Side-chain swaps in a nanobody against a GUN4-like domain-containing protein

Target, a GUN4-like domain-containing protein: MIEDIKYSAFDEQAVKDILRKCWSLESSSSWTEENPASGQCNVTALVVQDNFGGEILKTLVNETWHFYNFIRGKRYDLTVDQFKVPPNYDDFPANREEAFTGINRTQYAYLSSRFDREYSQR

Starting nanobody binder, numbered sequentially along the chain: QVQLVESGGGLVQAGGSLRLSCAASGFTTSTYKVNWFRRAPGKEREFVAAIFPQGDITIYTDSVQGRFTISRDHAKNTVSLQMNSLRPEDTAVYYCAARDLAIIGADRYWGQGTRVTVSA

Co-folded model of the target and the binder:
Amino acid sequence: MIEDIKYSAFDEQAVKDILRKCWSLESSSSWTEENPASGQCNVTALVVQDNFGGEILKTLVNETWHFYNFIRGKRYDLTVDQFKVPPNYDDFPANREEAFTGINRTQYAYLSSRFDREYSQR
Amino acid sequence: QVQLVESGGGLVQAGGSLRLSCAASGFTTSTYKVNWFRRAPGKEREFVAAIFPQGDITIYTDSVQGRFTISRDHAKNTVSLQMNSLRPEDTAVYYCAARDLAIIGADRYWGQGTRVTVSA
Repeated sequence: MIEDIKYSAFDEQAVKDILRKCWSLESSSSWTEENPASGQCNVTALVVQDNFGGEILKTLVNETWHFYNFIRGKRYDLTVDQFKVPPNYDDFPANREEAFTGINRTQYAYLSSRFDREYSQR
Repeated sequence: QVQLVESGGGLVQAGGSLRLSCAASGFTTSTYKVNWFRRAPGKEREFVAAIFPQGDITIYTDSVQGRFTISRDHAKNTVSLQMNSLRPEDTAVYYCAARDLAIIGADRYWGQGTRVTVSA
């Protein structure tokens, strides 16, 4: 059991460090070196849910849905650094279909595969 | 119980081809993302290719783009990696890995690996 704890603690900092290596123009057309999290909230919420479980939540930011994760009772907005000021979090429930709206499956596939590459090296 | 078994590795001269196979048992592959990774001696494991469920979305690392093709055979419950125009730099142990994307937070399963050696 202990050797097979596959859904153990979500290490936010380790995941953020991995994500910064994974985000690119292939996962969001808004990506820049100065703001690598820009436009990445949908694909990030999906890939994080794939790997660590939990729920996807949403809140409105400037009339656009912003997606993030809720894992073992705690909110994690892994793309918060794209914003100068953190959003107000309404924590509305969301699902995978909503998160896929506004991105294409290739953008998700790129991030998912790059995350696999970086996470498997650890 | 989920198991992945790689096969098709071997010794080949540069410019040659090999076809690797990843046979799955204990699950139906329709919802699985399947990856190929490789590890060259003294190096870290690196991503090679991925095939996503239900579609023809495939992703390749830059160094194999245009030379390798990942494909799925639903009838045989296998995923293959066709490797053409092989180079000595492709020498590695090749691993397949799979995760069921229909299950939130699903485990990743690994095969044992198959060795590919490309001689000059």

All structures and outcomes described here are computed predictions, and none has been measured in an experiment.

1. Problem: What does G55E+I59F do to the starting binder? Solution: The pair is expected to help, and it becomes the running best. In the binder's CDR2 loop, Phe59 covers target Ala109, Tyr110 and Ser113 just as isoleucine does, while position 55 has no lasting partner before or after. A few contacts elsewhere disappear, so the contacts do not explain the gain, and neither swap can take sole credit.

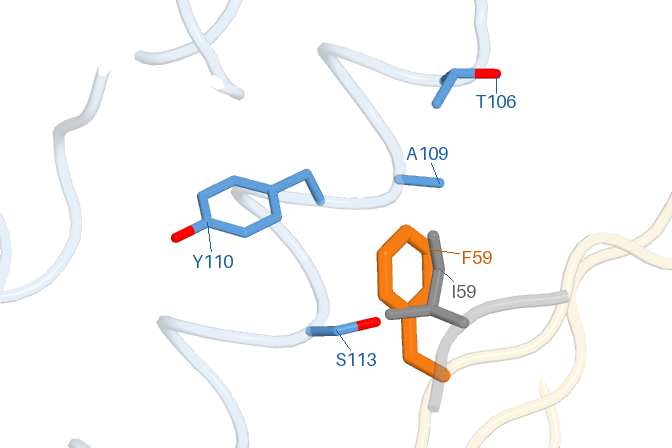
I59F beside target Thr106, Ala109, Tyr110 and Ser113, with the old side chain gray, the new one orange and the target's residues blue. The close-ups each come from a single predicted structure, whose polar contacts are dashed; the text counts only contacts that most of the models share.

2. Problem: How does I104P, in CDR3, fare? Solution: It is expected to help greatly and is carried forward. Binder Ile104 rests on target Gln49 alone, whereas proline also reaches Gly53. Binder Gly105 gains a backbone hydrogen bond to target Gln49, and binder Leu101 and Phe47 settle against target Asp50 and Ser113, respectively. Proline's ring restricts the backbone, so it may hold the loop in a shape that suits this surface.

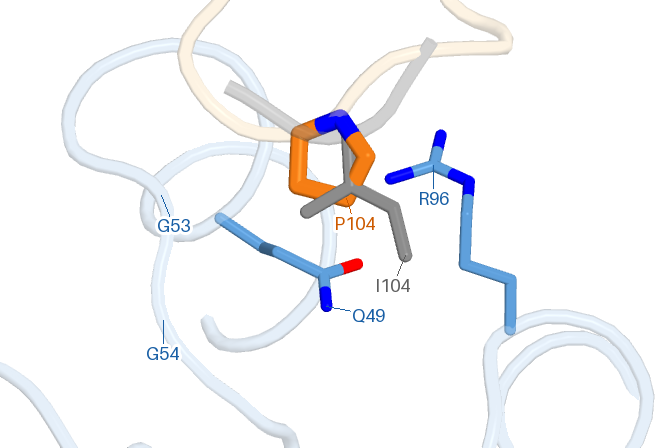
I104P with target Gln49, Gly53, Gly54 and Arg96.

3. Problem: What follows from F52L in CDR2? Solution: This swap is expected to hurt, so the binder keeps Phe52. The ring spans target Tyr108, Ala109 and Ser112, but leucine reaches only Ala109. Binder Ile57 also picks up that alanine, yet a broad aromatic face seems to cover the helix better.

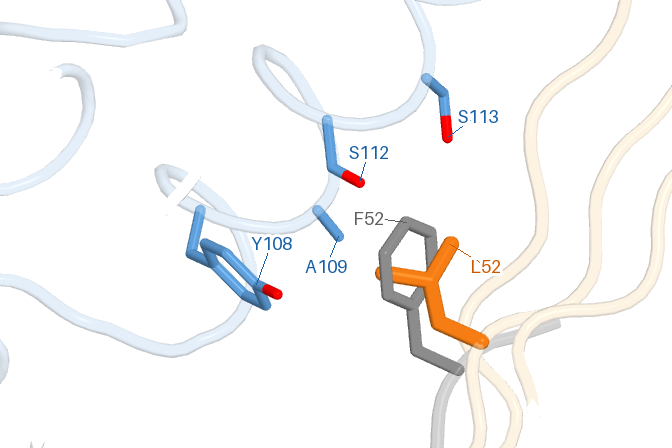
F52L against target Tyr108, Ala109, Ser112 and Ser113.

4. Problem: What happens with F52E+I57P, both in CDR2? Solution: The combination is expected to hurt badly and is dropped. In the running best, binder Phe52 lies across the target helix and binder Ile57 leans on target Arg105. The variant cannot be placed reliably, so its contacts are unknown. Trading a ring for a charge and constraining the backbone could both contribute.

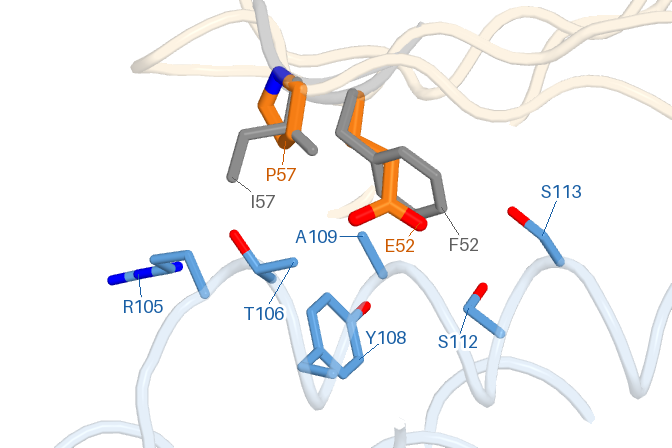
F52E+I57P laid onto the earlier design's pose, near target Arg105, Tyr108, Ala109 and Ser112.

5. Problem: What is the effect of R108W in CDR3? Solution: It is expected to make little difference, and the running best stands. Binder Arg108 forms a salt bridge with target Asp116, which tryptophan only grazes. New contacts, from binder Lys33 to the backbone of target Ser112 and from binder Phe59 to target Arg114, may offset the loss.

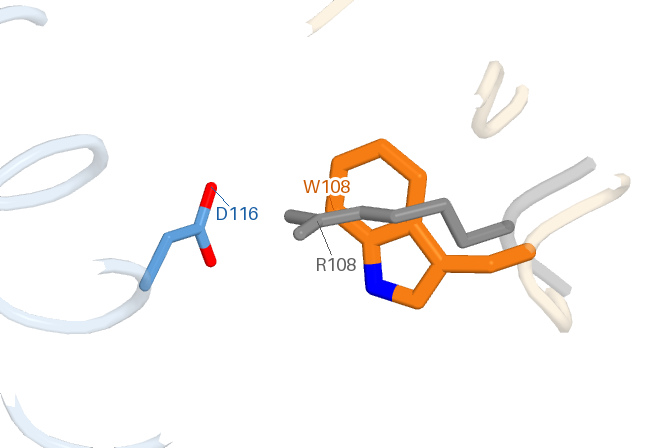
R108W next to target Asp116.

6. Problem: How does F59V+G105I compare with the running best? Solution: These swaps are expected to hurt severely, and neither is kept. Beforehand, binder Phe59 covers target Ala109, Tyr110 and Ser113, and binder Gly105 bonds backbone to backbone with target Gln49 and Asp50. Afterward, no dependable arrangement emerges. A branched side chain may crowd that close backbone approach, though the shorter valine could also matter.

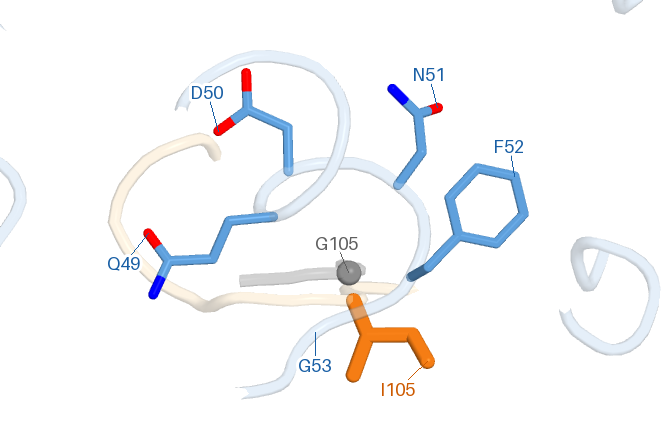
G105I among target Gln49, Asp50, Asn51, Phe52 and Gly53.

7. Problem: What comes of K33E+G105I? Solution: The variant is expected to hurt badly and is set aside, with its position on the target uncertain. Binder Lys33, in CDR1, normally forms a hydrogen bond with target Ser112 and a salt bridge with Asp116, which glutamate would probably repel. Both variants carrying G105I fare poorly, casting suspicion on that swap without isolating it.

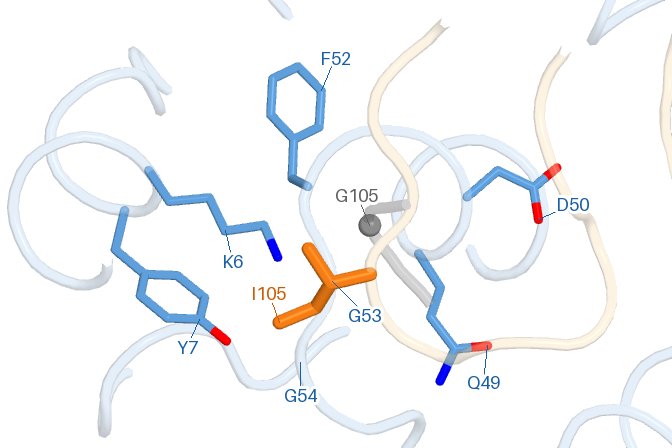
G105I laid onto the earlier design's pose, near target Gln49, Asp50, Phe52 and Gly53.

8. Problem: Where does Q54D+L101W leave the design? Solution: It is expected to hurt a great deal, so the running best stays. In CDR2, binder position 54 trades a hydrogen bond with target Arg105 for a salt bridge. In CDR3, binder Leu101 rests on target Asp50, whereas tryptophan packs against and hydrogen-bonds to target Tyr108. Binder Pro104 loses target Gly53, suggesting that the bulky ring displaces the loop.

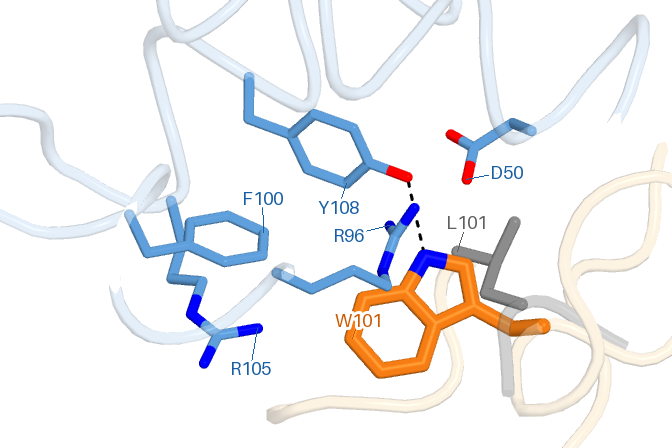
L101W with target Asp50, Arg96, Phe100, Arg105 and Tyr108.

9. Problem: What does K33W+F59I do? Solution: Expected to hurt heavily, this pair is not adopted. Binder Trp33 gives up lysine's bonds to target Ser112 and Asp116, instead lying against Tyr108 and Ala109 and hydrogen-bonding to Ser113. The binder sits differently, with its residue 59 moved from the patch around target Tyr110 to Arg114 and Arg117. Since Ile59 occupies the usual patch in the starting design, the lysine swap is the likelier cause.

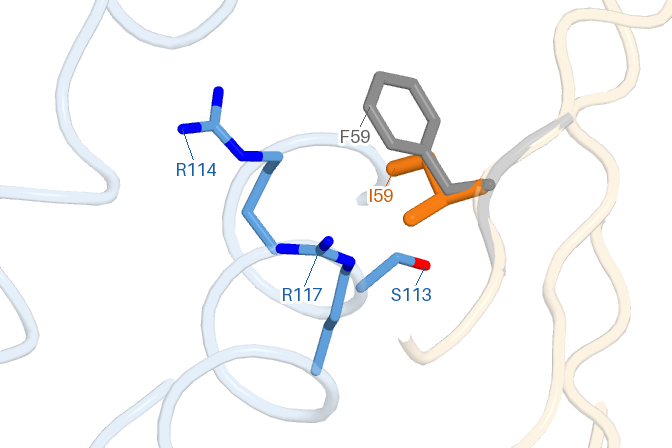
F59I with the old binder laid onto the new pose, beside target Ser113, Arg114 and Arg117.

10. Problem: How does the design respond to E55Q in CDR2? Solution: No real change is expected, and the binder retains Glu55. Glutamate only brushes target Arg105, while glutamine rests against it, and binder Ile57 gains contact with target Ala109. These additions appear to count for little.

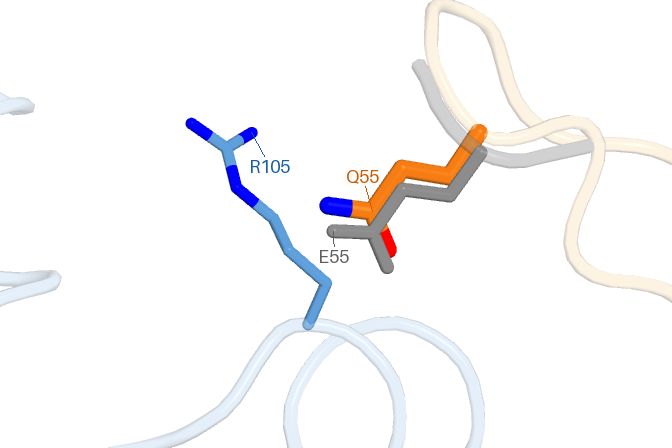
E55Q beside target Arg105.

11. Problem: What about P104V? Solution: Valine is expected to hurt sharply, so proline stays. Both touch target Gln49 and Gly53, but with valine, binder Phe47, Arg99 and Leu101 lose their packing on target Ser113, Asn51 and Asp50, respectively. This supports the idea that proline works by shaping the loop and positioning other residues.

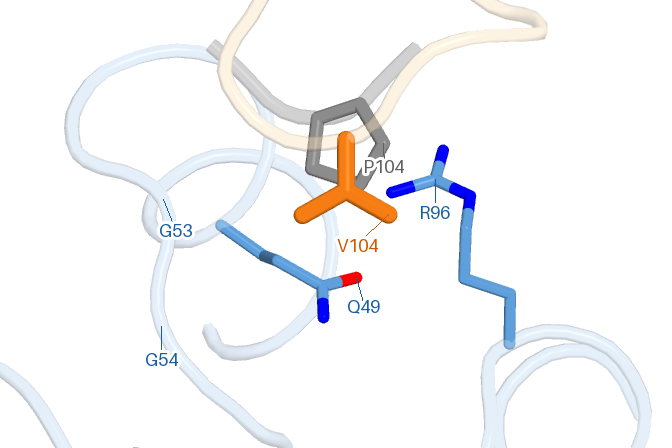
P104V with target Gln49, Gly53, Gly54 and Arg96.

12. Problem: What results from F59I+R99K? Solution: Together they are expected to help, and the variant becomes the running best. Binder Ile59 keeps the ring's partners, target Ala109, Tyr110 and Ser113, while binder Ile57 gains target Thr106. In CDR3, Arg99 hydrogen-bonds to and rests on target Asn51, whereas lysine merely skims Asp50 and Asn51. That bond seems dispensable, but the gain cannot be assigned to either swap.

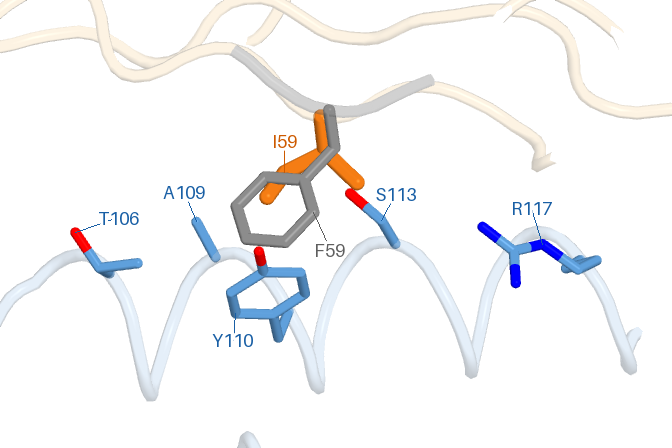
F59I against target Thr106, Ala109, Tyr110, Ser113 and Arg117.

13. Problem: How does I57P+I59F turn out? Solution: It is expected to hurt and is left behind. Binder Pro57 touches target Ala109 in place of isoleucine's partners, Arg105 and Thr106, while binder position 59 keeps its contacts. The lost packing at position 57 is a plausible cause, although the phenylalanine may share the blame.

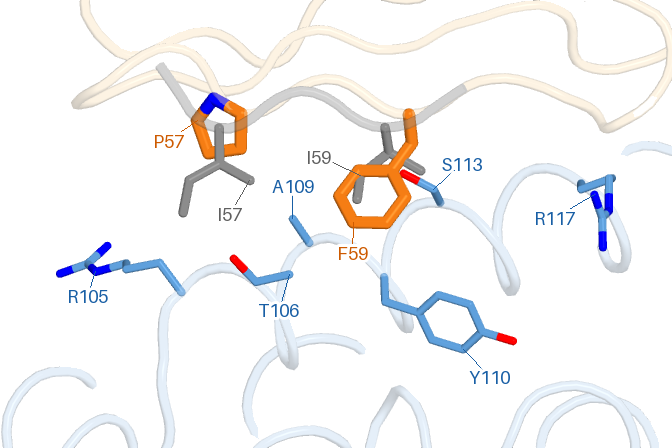
I57P+I59F along target Arg105, Thr106, Ala109, Tyr110 and Ser113.

14. Problem: What is predicted for F52Q+I59L? Solution: The two are expected to hurt greatly, and both are discarded. Each binder position covers less of the helix: Gln52 retains only target Ala109, and Leu59 only target Ser113. Binder Pro104 also slips off target Gly53. Thinner nonpolar packing probably accounts for the decline.

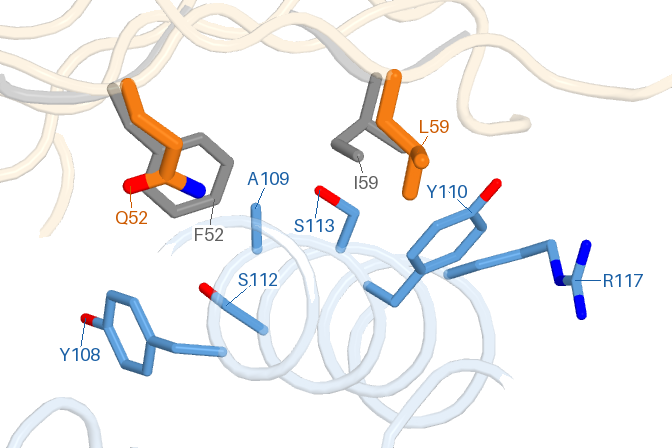
F52Q+I59L facing target Tyr108, Ala109, Tyr110, Ser112 and Ser113.

15. Problem: What does N35D do in CDR1? Solution: This swap is expected to hurt, so asparagine remains. Binder Asn35 hydrogen-bonds to target Asp116. Aspartate is nearly the same size but puts one negative charge beside another, making repulsion the likely explanation.

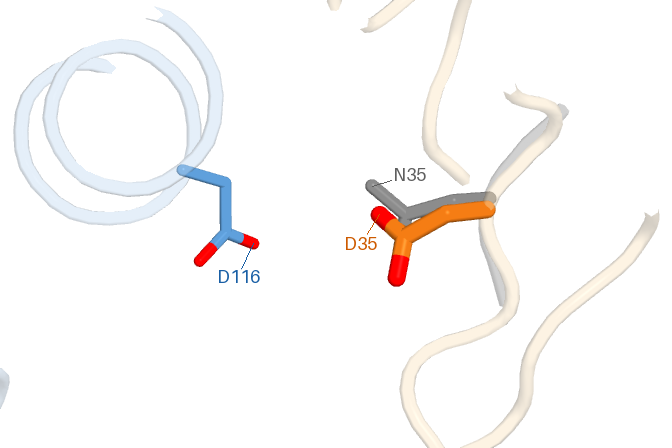
N35D next to target Asp116.

16. Problem: How does N35Q+P104L fare? Solution: It is expected to hurt severely and is not carried forward. Binder Gln35 preserves the hydrogen bond to target Asp116. Binder Leu104 keeps target Gln49 but exchanges Gly53 for Arg96, and the binder shifts on the target. Losing proline fits the other results at position 104, though the longer glutamine could contribute.

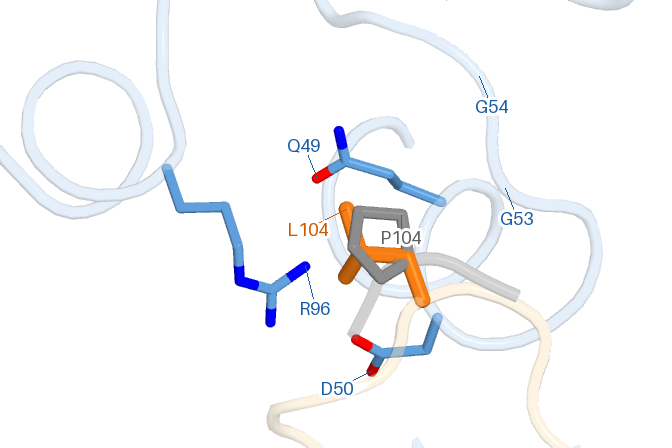
P104L among target Gln49, Asp50, Gly53, Gly54 and Arg96.

17. Problem: What is the outcome of Q54E+D107A? Solution: The pair is expected to be roughly neutral, leaving the running best in place. Binder position 54 goes from a glancing contact with target Arg105 to a salt bridge, while CDR3 position 107 loses its salt bridge to target Arg122. Binder Leu101 also gains target Tyr108. The changes may cancel, or each may matter little.

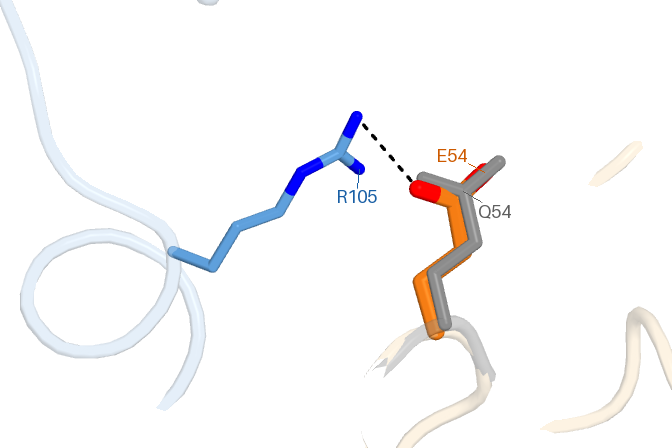
Q54E beside target Arg105.

18. Problem: What happens with L101Q+A106N in CDR3? Solution: These swaps are expected to hurt a great deal and are not kept. Binder Gln101 hydrogen-bonds to target Tyr108 instead of resting on Asp50, and binder Asn106 loses alanine's faint touch on that aspartate. Binder Pro104 parts from target Gly53, as in the variant containing L101W, again suggesting a disturbed loop.

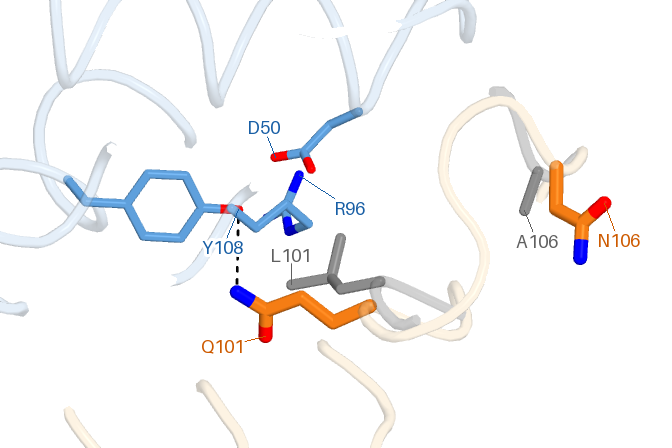
L101Q+A106N with target Asp50, Arg96 and Tyr108.

The best design overall is variant 12, which differs from the start by G55E+R99K+I104P and is predicted to be far better, with a confidently modelled interface.

Its sequence: QVQLVESGGGLVQAGGSLRLSCAASGFTTSTYKVNWFRRAPGKEREFVAAIFPQEDITIYTDSVQGRFTISRDHAKNTVSLQMNSLRPEDTAVYYCAAKDLAIPGADRYWGQGTRVTVSA

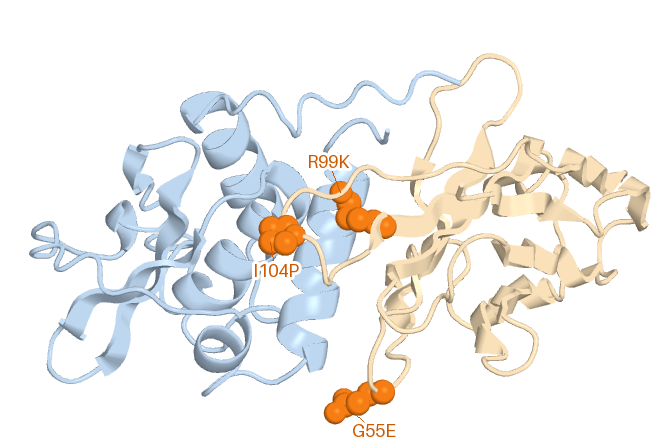
The whole final complex, with the target pale blue, the binder pale orange and the side chains that differ from the start as orange spheres.

The predictions favor a binder whose CDR3 lies closely against target Gln49, Asp50 and Gly53. Binder Pro104 has the clearest support, far outdoing isoleucine and valine in single swaps. Binder Gly105 supplies backbone hydrogen bonds and Leu101 adds packing, though both are only changed alongside other positions.

Along the target helix from Arg105 to Arg117, the predictions favor nonpolar cover: an aromatic ring at binder position 52, isoleucine at 57, and isoleucine or phenylalanine at 59, with framework Phe47 alongside. Target Asp116 appears best met by positive or hydrogen-bond-donating side chains, here binder Lys33 and Asn35. The salt bridges from binder Asp107 and Arg108 seem more replaceable.

The predictions argue against acidic residues facing target Asp116, smaller or polar residues at binder position 52, and replacing Pro104. Less certainly, they disfavor bulk at binder positions 33 and 105, proline at 57, and tryptophan or glutamine at 101, where a new hydrogen bond comes with poorer packing of the loop.